Designing an antibody Fv against an Rrf2 family regulator

How does an antibody cover a surface where oily and charged side chains lie side by side? Burying hydrocarbon is favorable, but stripping water from a charged or polar group is costly unless a partner replaces it. That is the problem posed by this site on an Rrf2 family transcriptional regulator from Tetragenococcus. Nothing here has been assayed: all structures and effects on binding are computed predictions.

Target: MMLFFFGKIIYGYYLSFKGEMVMRLKRSLEEAVYVLLILAKKEGDNPVKSYRISKQLGVSDSYLKKILRKLVLGGVVNSTSSKGGGFKLAKPIENIFMIDVYYAIEGKNSCVQLRNLAGQVFSSYDESKKVEDNMFGLFNESEQSFLNKLADYPLVKLMQ

Starting Fv: VH: QVQLVQSGAEVKKPGASVKVSCKASGYTFTDYVINWVRQAPGQGLEWIGVILPSDGYKWLDQKFKDRVTITVDKSTSTAYMELSSLRSEDTAVYYCARGKGYRGPFEYWGQGTLVTVSS VL: EIVLTQSPATLSLSPGERATLSCRASESVKHYFINRLNWFQQKPGQPPKLLIHAASSLASGVPSRFSGSGSGTDFTLTISSLEPEDFAVYFCQQTNGASRTFGGGTKVEIK

The predicted pose of the binder on its target:
Amino acid sequence: MMLFFFGKIIYGYYLSFKGEMVMRLKRSLEEAVYVLLILAKKEGDNPVKSYRISKQLGVSDSYLKKILRKLVLGGVVNSTSSKGGGFKLAKPIENIFMIDVYYAIEGKNSCVQLRNLAGQVFSSYDESKKVEDNMFGLFNESEQSFLNKLADYPLVKLMQ
Amino acid sequence: QVQLVQSGAEVKKPGASVKVSCKASGYTFTDYVINWVRQAPGQGLEWIGVILPSDGYKWLDQKFKDRVTITVDKSTSTAYMELSSLRSEDTAVYYCARGKGYRGPFEYWGQGTLVTVSS
Amino acid sequence: EIVLTQSPATLSLSPGERATLSCRASESVKHYFINRLNWFQQKPGQPPKLLIHAASSLASGVPSRFSGSGSGTDFTLTISSLEPEDFAVYFCQQTNGASRTFGGGTKVEIK
């Protein structure tokens, strides 16, 4: 339950149901995954109206439409506004990976943002540069490992 | 060093089944996927499927999904591929290949297992 | 399913010559910033050997005369100066789609 979440006002912190500080992924990431699984389970090619999805998830339709807009922009959902309009997967569920959902919701910007303060700690330029390069290398490798796991994970594996 | 050793050649009649084994050594078996690929004589390569030993999740090519069973035995570090309802078109060398993740490159290959299907 | 078309089917060259092999995908094999296109070498009676992954990254132990280039749908394997051991069949492979598919191969043979 993510009831203590204040989007960008809480800047990467929120309380779990146990009051713990946890690494913050947007609440809408989990909901976006369920949107895609709902669309995948609606076999056939008929688009699904947003209100049917929002009713099933127990969220407001306006909130769900924000999620759907991000998924459309991310290329995983198609929207039709013609008769019989609604939403459907843009590609087979087997070709949708967790990174597709992650990038659609969280964006493609790196979370590694260093202030490069080593010059305030060390007097040598070479020592300062070495420390900063090592730190960036560590965090960049860690971020790439996380993204690689998501890129390798097909969404359909969740239903196994 | 990484090594994949496959079971020996097999001769089968149409309608039978074949089970090919792939014993892995030199690495942590559960950390890497095992792919199965076949190659008919004088032909190209055809991917059959992949399994991750740690959780047993399988991902099969649609052409094979009704006739192929891919399994692992973690206690012996061995992967298995069983192909049923054999036809003459199934005559091929069958390979196992290790990859890091489902979408990664096939880094190490077994020596191959020739399966001949003849009447 | 993503189809890979390799050309030429056969490339007849002498040792020391440059080999240029083409692989064309029926749809993009690039997912964000990664081209999921690999190259393999296969000699008679042997399993394939990985040469290049991610379109341009040289696999461990592969000589620097091998290089890969291209993006999206059009890819090239280049052997800058053929050695006797390079006369073999070369396959491209994609791991981007729901299935893993291979090209039909290019045989590099001695002229």
């Amino acid at each position: 339950m993510m009831l203590f979440f204040f989007g960008k006002i809480i800047y990467g912190y929120y309380l779990s149901f146990k009051g713990e500080m946890v690494m913050r992924l947007k609440r809408s990431l989990e909901e976006a995954v369920y949107v895609l699984l709902i669309l995948a389970k609606k076999e056939g090619d008929n688009p699904v109206k947003s209100y049917r999805i929002s009713k099933q998830l127990g969220v407001s339709d306006s909130y769900l439409k924000k999620i759907l807009r991000k998924l459309v922009l991310g290329g995983v959902v198609n929207s039709t506004s013609s008769k019989g309009g609604g939403f459907k997967l843009a590609k087979p569920i087997e070709n949708i990976f967790m990174i597709d959902v992650y990038y659609a919701i969280e964006g493609k910007n790196s979370c590694v943002q260093l202030r490069n303060l080593a010059g305030q700690v060390f007097s040598s330029y070479d020592e300062s540069k070495k420390v900063e390069d090592n730190m960036f290398g560590l965090f960049n490798e860690s971020e790439q490992s996380f993204l690689n796991k998501l890129a390798d994970y097909p969404l359909v594996k969740l239903m196994q | 060093q990484v090594q994949l050793v496959q079971s020996g050649a097999e001769v089968k009649k149409p309608g039978a089944s074949v089970k090919v084994s792939c014993k892995a050594s030199g690495y942590t078996f559960t950390d890497y996927v095992i792919n199965w690929v076949r190659q008919a004589p004088g032909q190209g390569l055809e991917w059959i499927g992949v399994i991750l030993p740690s959780d047993g999740y399988k991902w099969l090519d649609q052409k094979f999904k009704d006739r192929v069973t891919i399994t692992v035995d973690k206690s012996t570090s061995t992967a298995y591929m069983e192909l049923s309802s054999l036809r003459s078109e199934d005559t091929a060398v069958y390979y196992c290949a290790r990859g890091k993740g489902y979408r990664g490159p096939f880094e190490y290959w077994g020596q191959g297992t020739l399966v001949t299907v003849s009447s | 399913e993503i189809v890979l078309t390799q050309s030429p089917a056969t490339l007849s060259l002498s040792p020391g010559e440059r080999a240029t092999l083409s692989c064309r995908a029926s749809e993009s094999v690039k997912h964000y910033f990664i081209n999921r296109l690999n190259w393999f070498q296969q000699k008679p009676g042997q399993p394939p050997k990985l040469l290049i992954h991610a379109a341009s990254s040289l696999a461990s132990g592969v000589p620097s005369r091998f290089s890969g280039s291209g993006s999206g749908t059009d890819f090239t394997l280049t052997i800058s100066s053929l050695e006797p051991e390079d006369f073999a069949v070369y396959f491209c492979q994609q791991t981007n789609g729901a299935s893993r598919t291979f090209g039909g191969g290019t045989k590099v043979e001695i002229k």

Numbering runs sequentially along each chain. At the start, heavy-chain Asp55 forms a salt bridge with target Lys157, and light-chain His31 and Tyr32 hydrogen-bond to target Asp100. Each design is compared with the baseline, the best design so far.

1. Problem: What do heavy-chain Y57Q/R103E and light-chain R36Y together do to the predicted strength of the complex? Solution: They weaken it greatly. In the baseline, heavy-chain Tyr57 (CDR-H2) rests on target Lys157 and Gln160, heavy-chain Arg103 (CDR-H3) engages target Phe97, Ala151 and Asp152, and light-chain Arg36 (CDR-L1) grazes Ala151. The variant has no reliable pose, and no single change can be blamed.

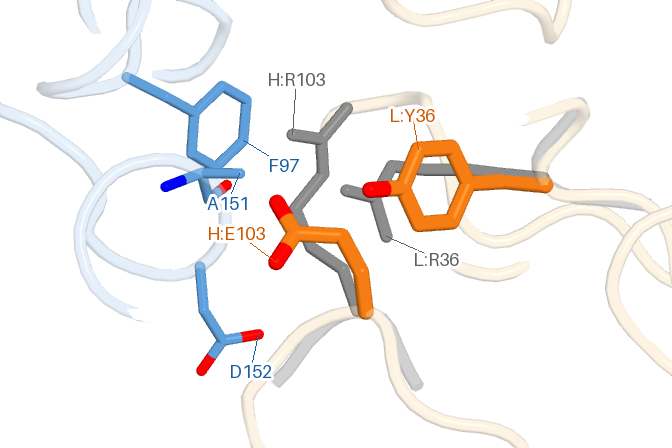
Heavy-chain R103E and light-chain R36Y, laid onto the earlier pose near target Phe97, Ala151 and Asp152, with old side chains gray, new ones orange and target residues blue. Each close-up shows one of several predicted models, with close polar atoms joined by dashes; some don't hold up in repeat predictions, and the text doesn't count them.

2. Problem: Does light-chain G97L reduce predicted binding? Solution: No, it increases it greatly. Glycine in CDR-L3 hardly reaches target Asn95, whereas leucine packs against it, probably filling empty space. Heavy-chain Trp59 also trades target Pro154 for Glu94 and Val156. This design becomes the baseline.

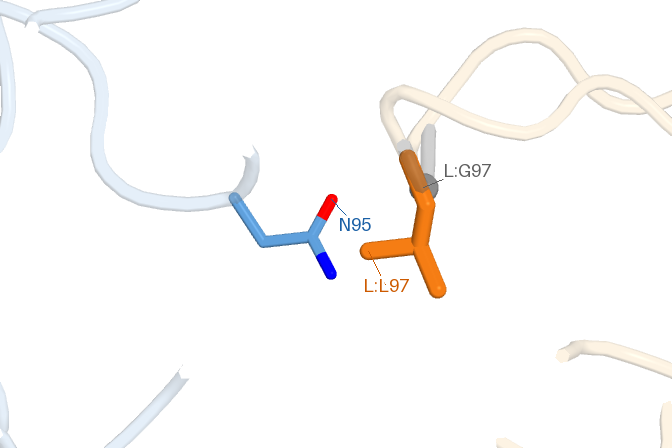
Light-chain G97L beside target Asn95.

3. Problem: Is the Fv expected to bind better or worse after heavy-chain Y57D/W59R and light-chain Y32M? Solution: Far worse. Aromatic rings disappear from CDR-H2 and CDR-L1, including the light-chain tyrosine lying on target Ile99, Asp100, Tyr103 and Lys108. Losing so much flat packing surface plausibly matters, but no dependable pose emerges to show how.

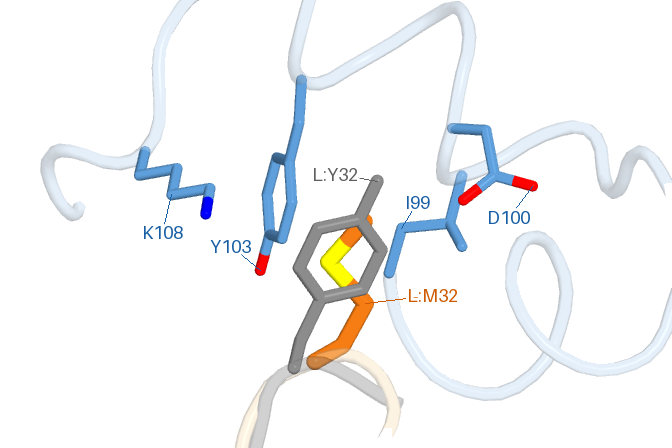
Light-chain Y32M near target Ile99, Asp100, Tyr103 and Lys108.

4. Problem: Is it true that light-chain Y32M alone would leave modelled binding unaffected? Solution: No, binding drops. Methionine still touches target Ile99, Asp100 and Tyr103, but loses Lys108 and the hydrogen bond to Asp100. Hydrophobic bulk apparently cannot replace a ring tipped with a hydroxyl.

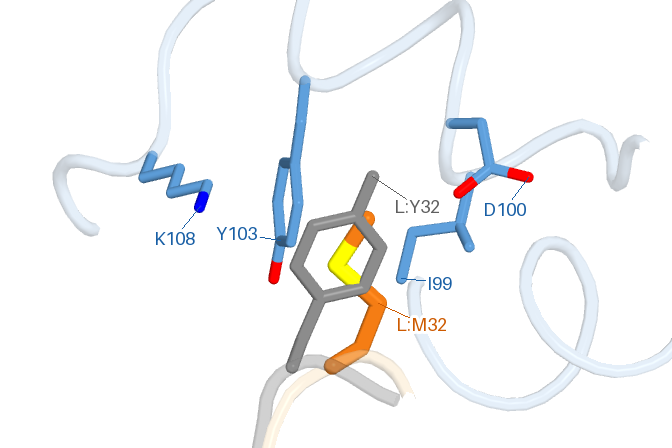
Light-chain Y32M against target Ile99, Asp100, Tyr103 and Lys108.

5. Problem: Judge the heavy-chain Y57F variant: does predicted binding drop? Solution: No, it holds steady. Phenylalanine keeps the packing on target Lys157 and Gln160 and also meets Val156, so this hydroxyl seems dispensable. With no clear gain, the baseline keeps tyrosine.

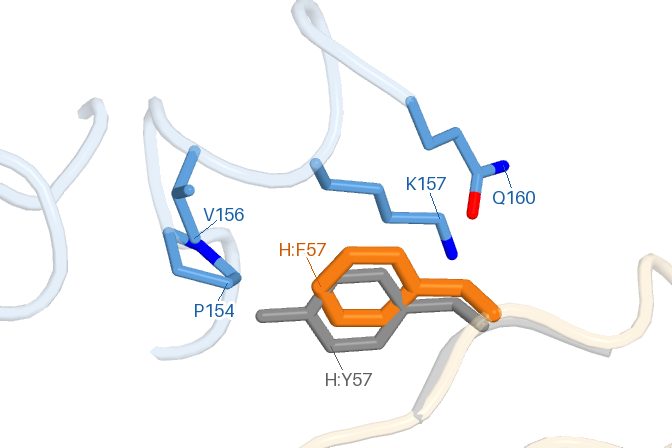
Heavy-chain Y57F beside target Pro154, Val156, Lys157 and Gln160.

6. Problem: Would light-chain L97S strengthen the computed grip on the target? Solution: No, it weakens it. Serine only brushes target Asn95, much as glycine did. Although asparagine is polar, this spot seems to reward size over hydrogen-bonding potential.

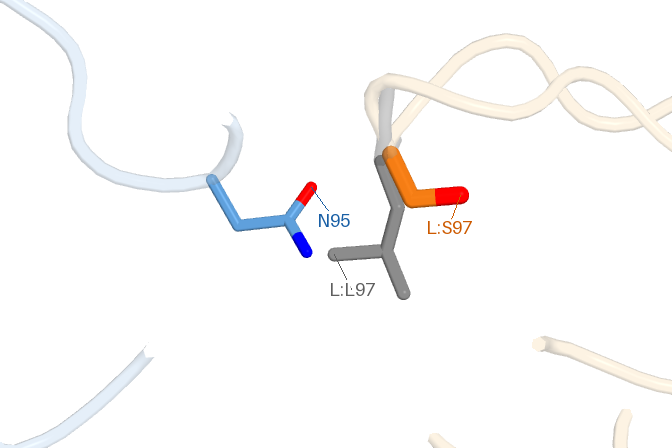
Light-chain L97S beside target Asn95.

7. Problem: What does heavy-chain Y57N do to the predicted strength of the complex? Solution: It weakens it severely, leaving no trustworthy pose. Since phenylalanine is tolerated, the likely loss is the ring, which can lie along the hydrocarbon stem of target Lys157 as a short amide cannot.

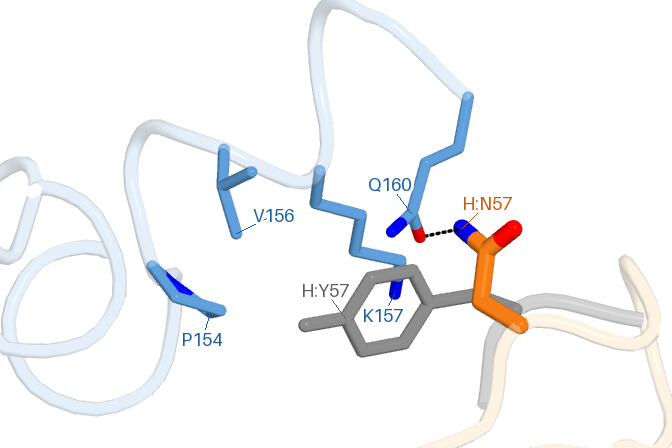
Heavy-chain Y57N near target Pro154, Val156, Lys157 and Gln160.

8. Problem: Does light-chain Y32N reduce modelled binding? Solution: Yes, it reduces it. Asparagine touches target Ile99 and Ala151 and hydrogen-bonds to Tyr103, but gives up Asp100 and Lys108. Methionine also lacks the Asp100 hydrogen bond and the reach to Lys108, suggesting that tyrosine's value lies there.

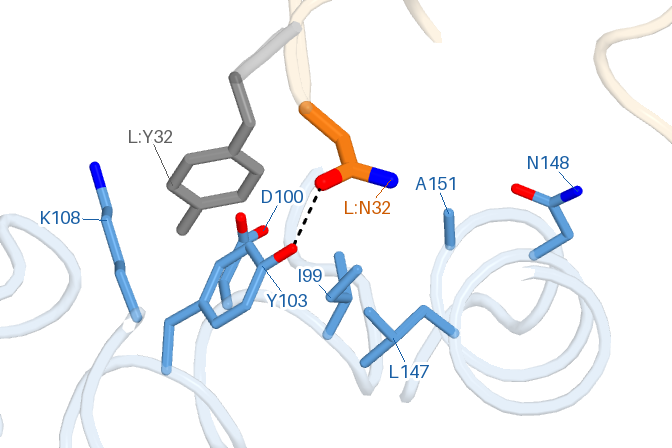
Light-chain Y32N among target Ile99, Asp100, Tyr103, Lys108, Leu147, Asn148 and Ala151.

9. Problem: Should the Fv bind better or worse after light-chain F33W? Solution: Better, the model predicts. This CDR-L1 phenylalanine scarcely meets target Tyr103, while tryptophan spreads across Ile99, Tyr103, Gln144 and Leu147. The larger ring probably buries more of this largely hydrophobic, helical patch. The backbone of heavy-chain Lys58 also gains a hydrogen bond to target Gln160. This is the new baseline.

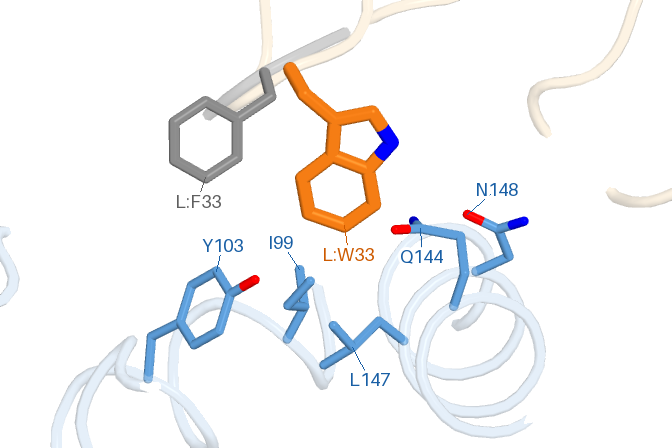
Light-chain F33W against target Ile99, Tyr103, Gln144, Leu147 and Asn148.

10. Problem: Is it true that light-chain A98T would leave predicted binding unaffected? Solution: Yes, essentially. Like alanine, threonine in CDR-L3 packs on target Glu94 and hydrogen-bonds through its backbone to Asn95. Its added bond to the Glu94 backbone may merely repay the water it displaces. Alanine stays.

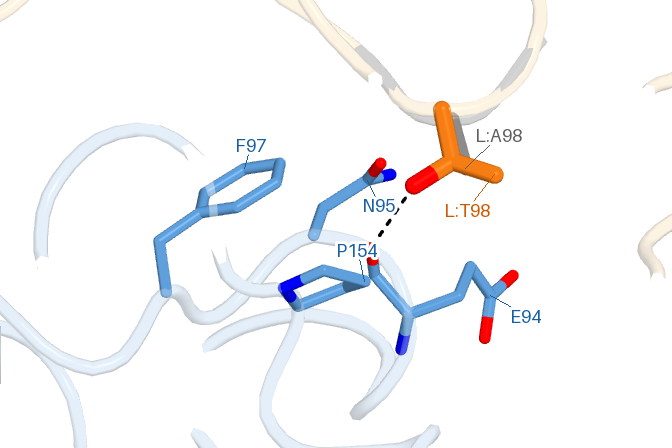
Light-chain A98T near target Glu94, Asn95, Phe97 and Pro154.

11. Problem: Judge the variant with heavy-chain G101K/E107D and light-chain I34K: does computed binding drop? Solution: No, it climbs. In CDR-H3, Lys101 packs on target Asp152, which glycine hardly touched, while neighboring Tyr102 loses its packing there and its contacts with target Lys157. Heavy-chain position 107 (CDR-H3) and light-chain position 34 (CDR-L1) make no lasting target contact before or after. A positive charge near aspartate may help, but the changes are not tested separately, and all enter the baseline together.

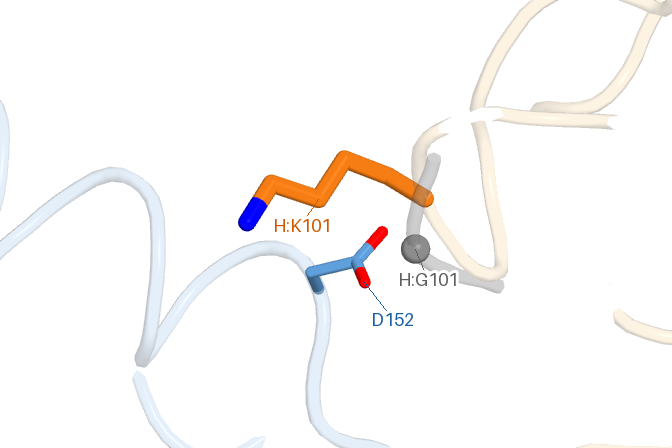
Heavy-chain G101K beside target Asp152.

12. Problem: Would light-chain N96V strengthen the predicted grip? Solution: No, it weakens it. Asparagine and valine at this CDR-L3 position both just skim target Phe97, so the contacts do not explain the loss.

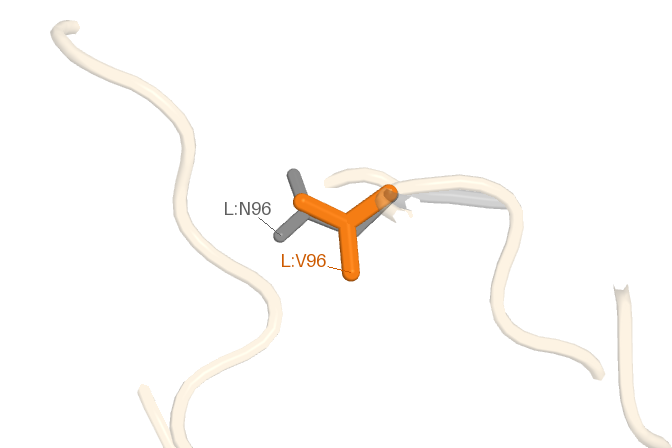
Light-chain N96V, with no target residue close enough to be drawn.

13. Problem: What does heavy-chain R103D do to the modelled strength of the complex? Solution: It weakens it drastically, and no credible pose remains. Arginine packs on target Phe97, hydrogen-bonds to the Ala151 backbone, and bonds through its own backbone to Asp152. Aspartate is short, cannot donate side-chain hydrogen bonds and may be repelled by Asp152. This fits the first design, which also puts an acid here.

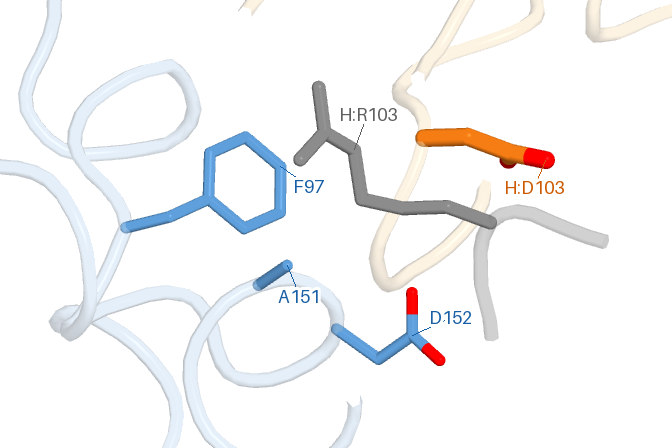
Heavy-chain R103D near target Phe97, Ala151 and Asp152.

14. Problem: Does heavy-chain Y57F reduce predicted binding on the present baseline? Solution: No, binding holds. Either ring covers target Pro154, Val156, Lys157 and Gln160, again suggesting that the ring does the work. Tyrosine remains.

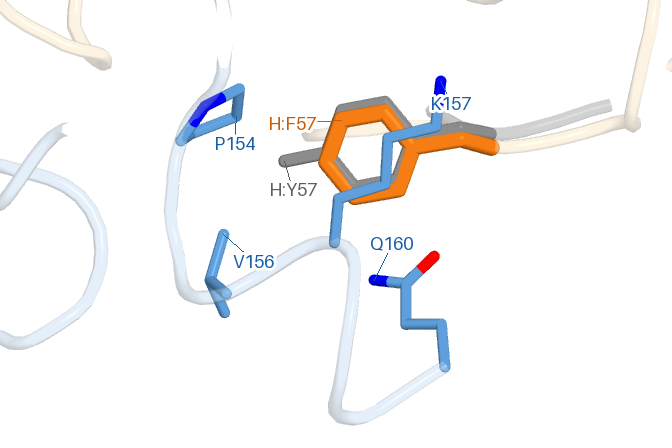
Heavy-chain Y57F against target Pro154, Val156, Lys157 and Gln160.

15. Problem: Would this baseline bind better or worse after light-chain A98T? Solution: Neither, it is predicted to be similar. The extra hydrogen bond to the target Glu94 backbone returns, and heavy-chain Leu52 and Tyr102 pick up packing on target Lys157 and Phe97, respectively. More contacts need not mean a better design, and alanine is kept.

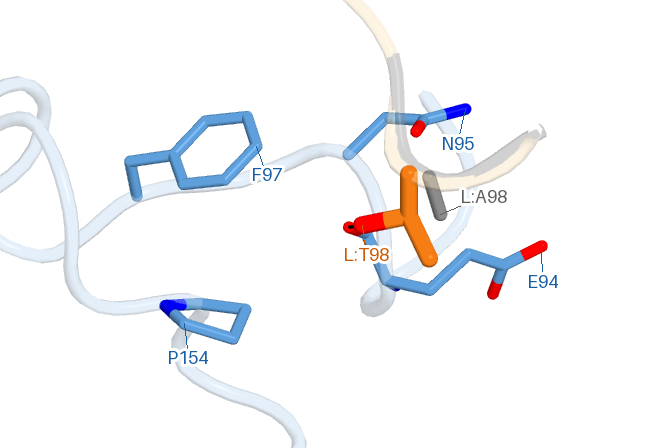
Light-chain A98T beside target Glu94, Asn95, Phe97 and Pro154.

16. Problem: Is it true that light-chain L97I would leave computed binding unaffected? Solution: Yes, much as it was. Both isomers pack on target Asn95, so hydrophobic bulk appears to matter more than where it branches. Leucine stays.

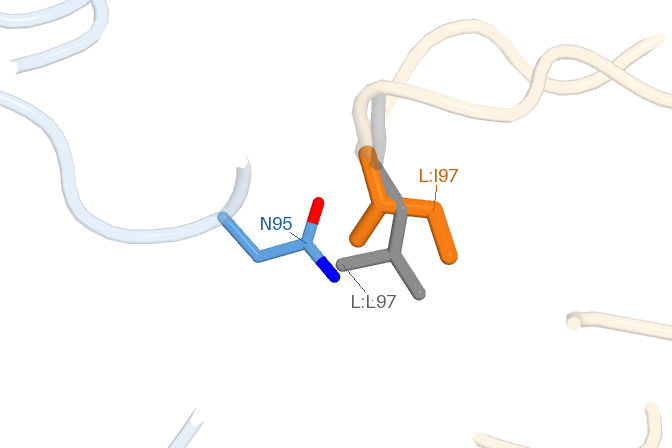
Light-chain L97I against target Asn95.

17. Problem: Judge the heavy-chain F106L variant: does predicted binding drop? Solution: No, it stays level. Neither residue at this CDR-H3 position holds a contact with the target, which probably explains the indifference. The baseline stands.

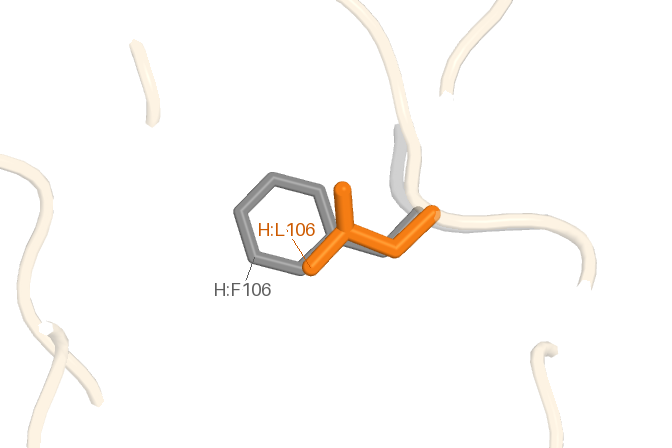
Heavy-chain F106L, with no target residue close enough to be drawn.

The best design is the eleventh, carrying heavy-chain G101K/E107D and light-chain F33W/I34K/G97L. It is predicted to bind far better than the starting Fv, with a confidently modelled interface.

Final Fv: VH: QVQLVQSGAEVKKPGASVKVSCKASGYTFTDYVINWVRQAPGQGLEWIGVILPSDGYKWLDQKFKDRVTITVDKSTSTAYMELSSLRSEDTAVYYCARGKKYRGPFDYWGQGTLVTVSS VL: EIVLTQSPATLSLSPGERATLSCRASESVKHYWKNRLNWFQQKPGQPPKLLIHAASSLASGVPSRFSGSGSGTDFTLTISSLEPEDFAVYFCQQTNLASRTFGGGTKVEIK

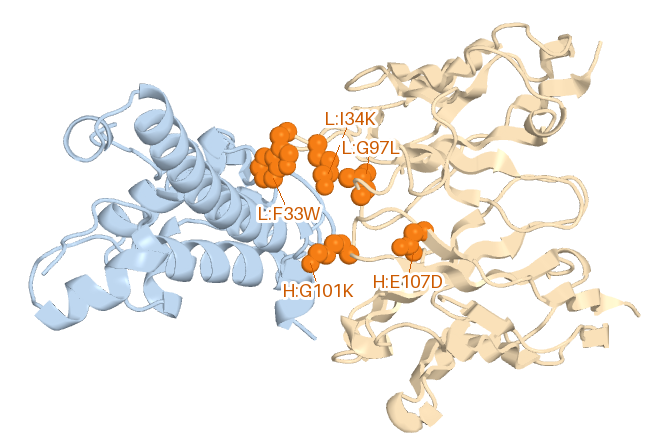
The whole final complex, with the target pale blue, the binder pale orange and side chains that differ from the start as orange spheres.

So what does this target want? On the heavy chain, the predictions favor an aromatic ring at 57, over target Pro154, Val156, Lys157 and Gln160, and arginine at 103, by target Phe97, Ala151 and Asp152. Heavy-chain Asp55, Trp59 and Tyr102 and light-chain His31 also carry the interface, though none is varied alone, and heavy-chain Lys101 is supported only as part of a group.

On the light chain, they favor tyrosine at 32 to reach target Asp100 and Lys108, tryptophan at 33 to cover the patch around target Ile99, Tyr103 and Leu147, and leucine or isoleucine at 97 against target Asn95. Alanine and threonine serve equally at 98.

They argue against a small polar residue at heavy-chain 57, an acid at heavy-chain 103, methionine or asparagine at light-chain 32, valine at light-chain 96, and glycine or serine at light-chain 97.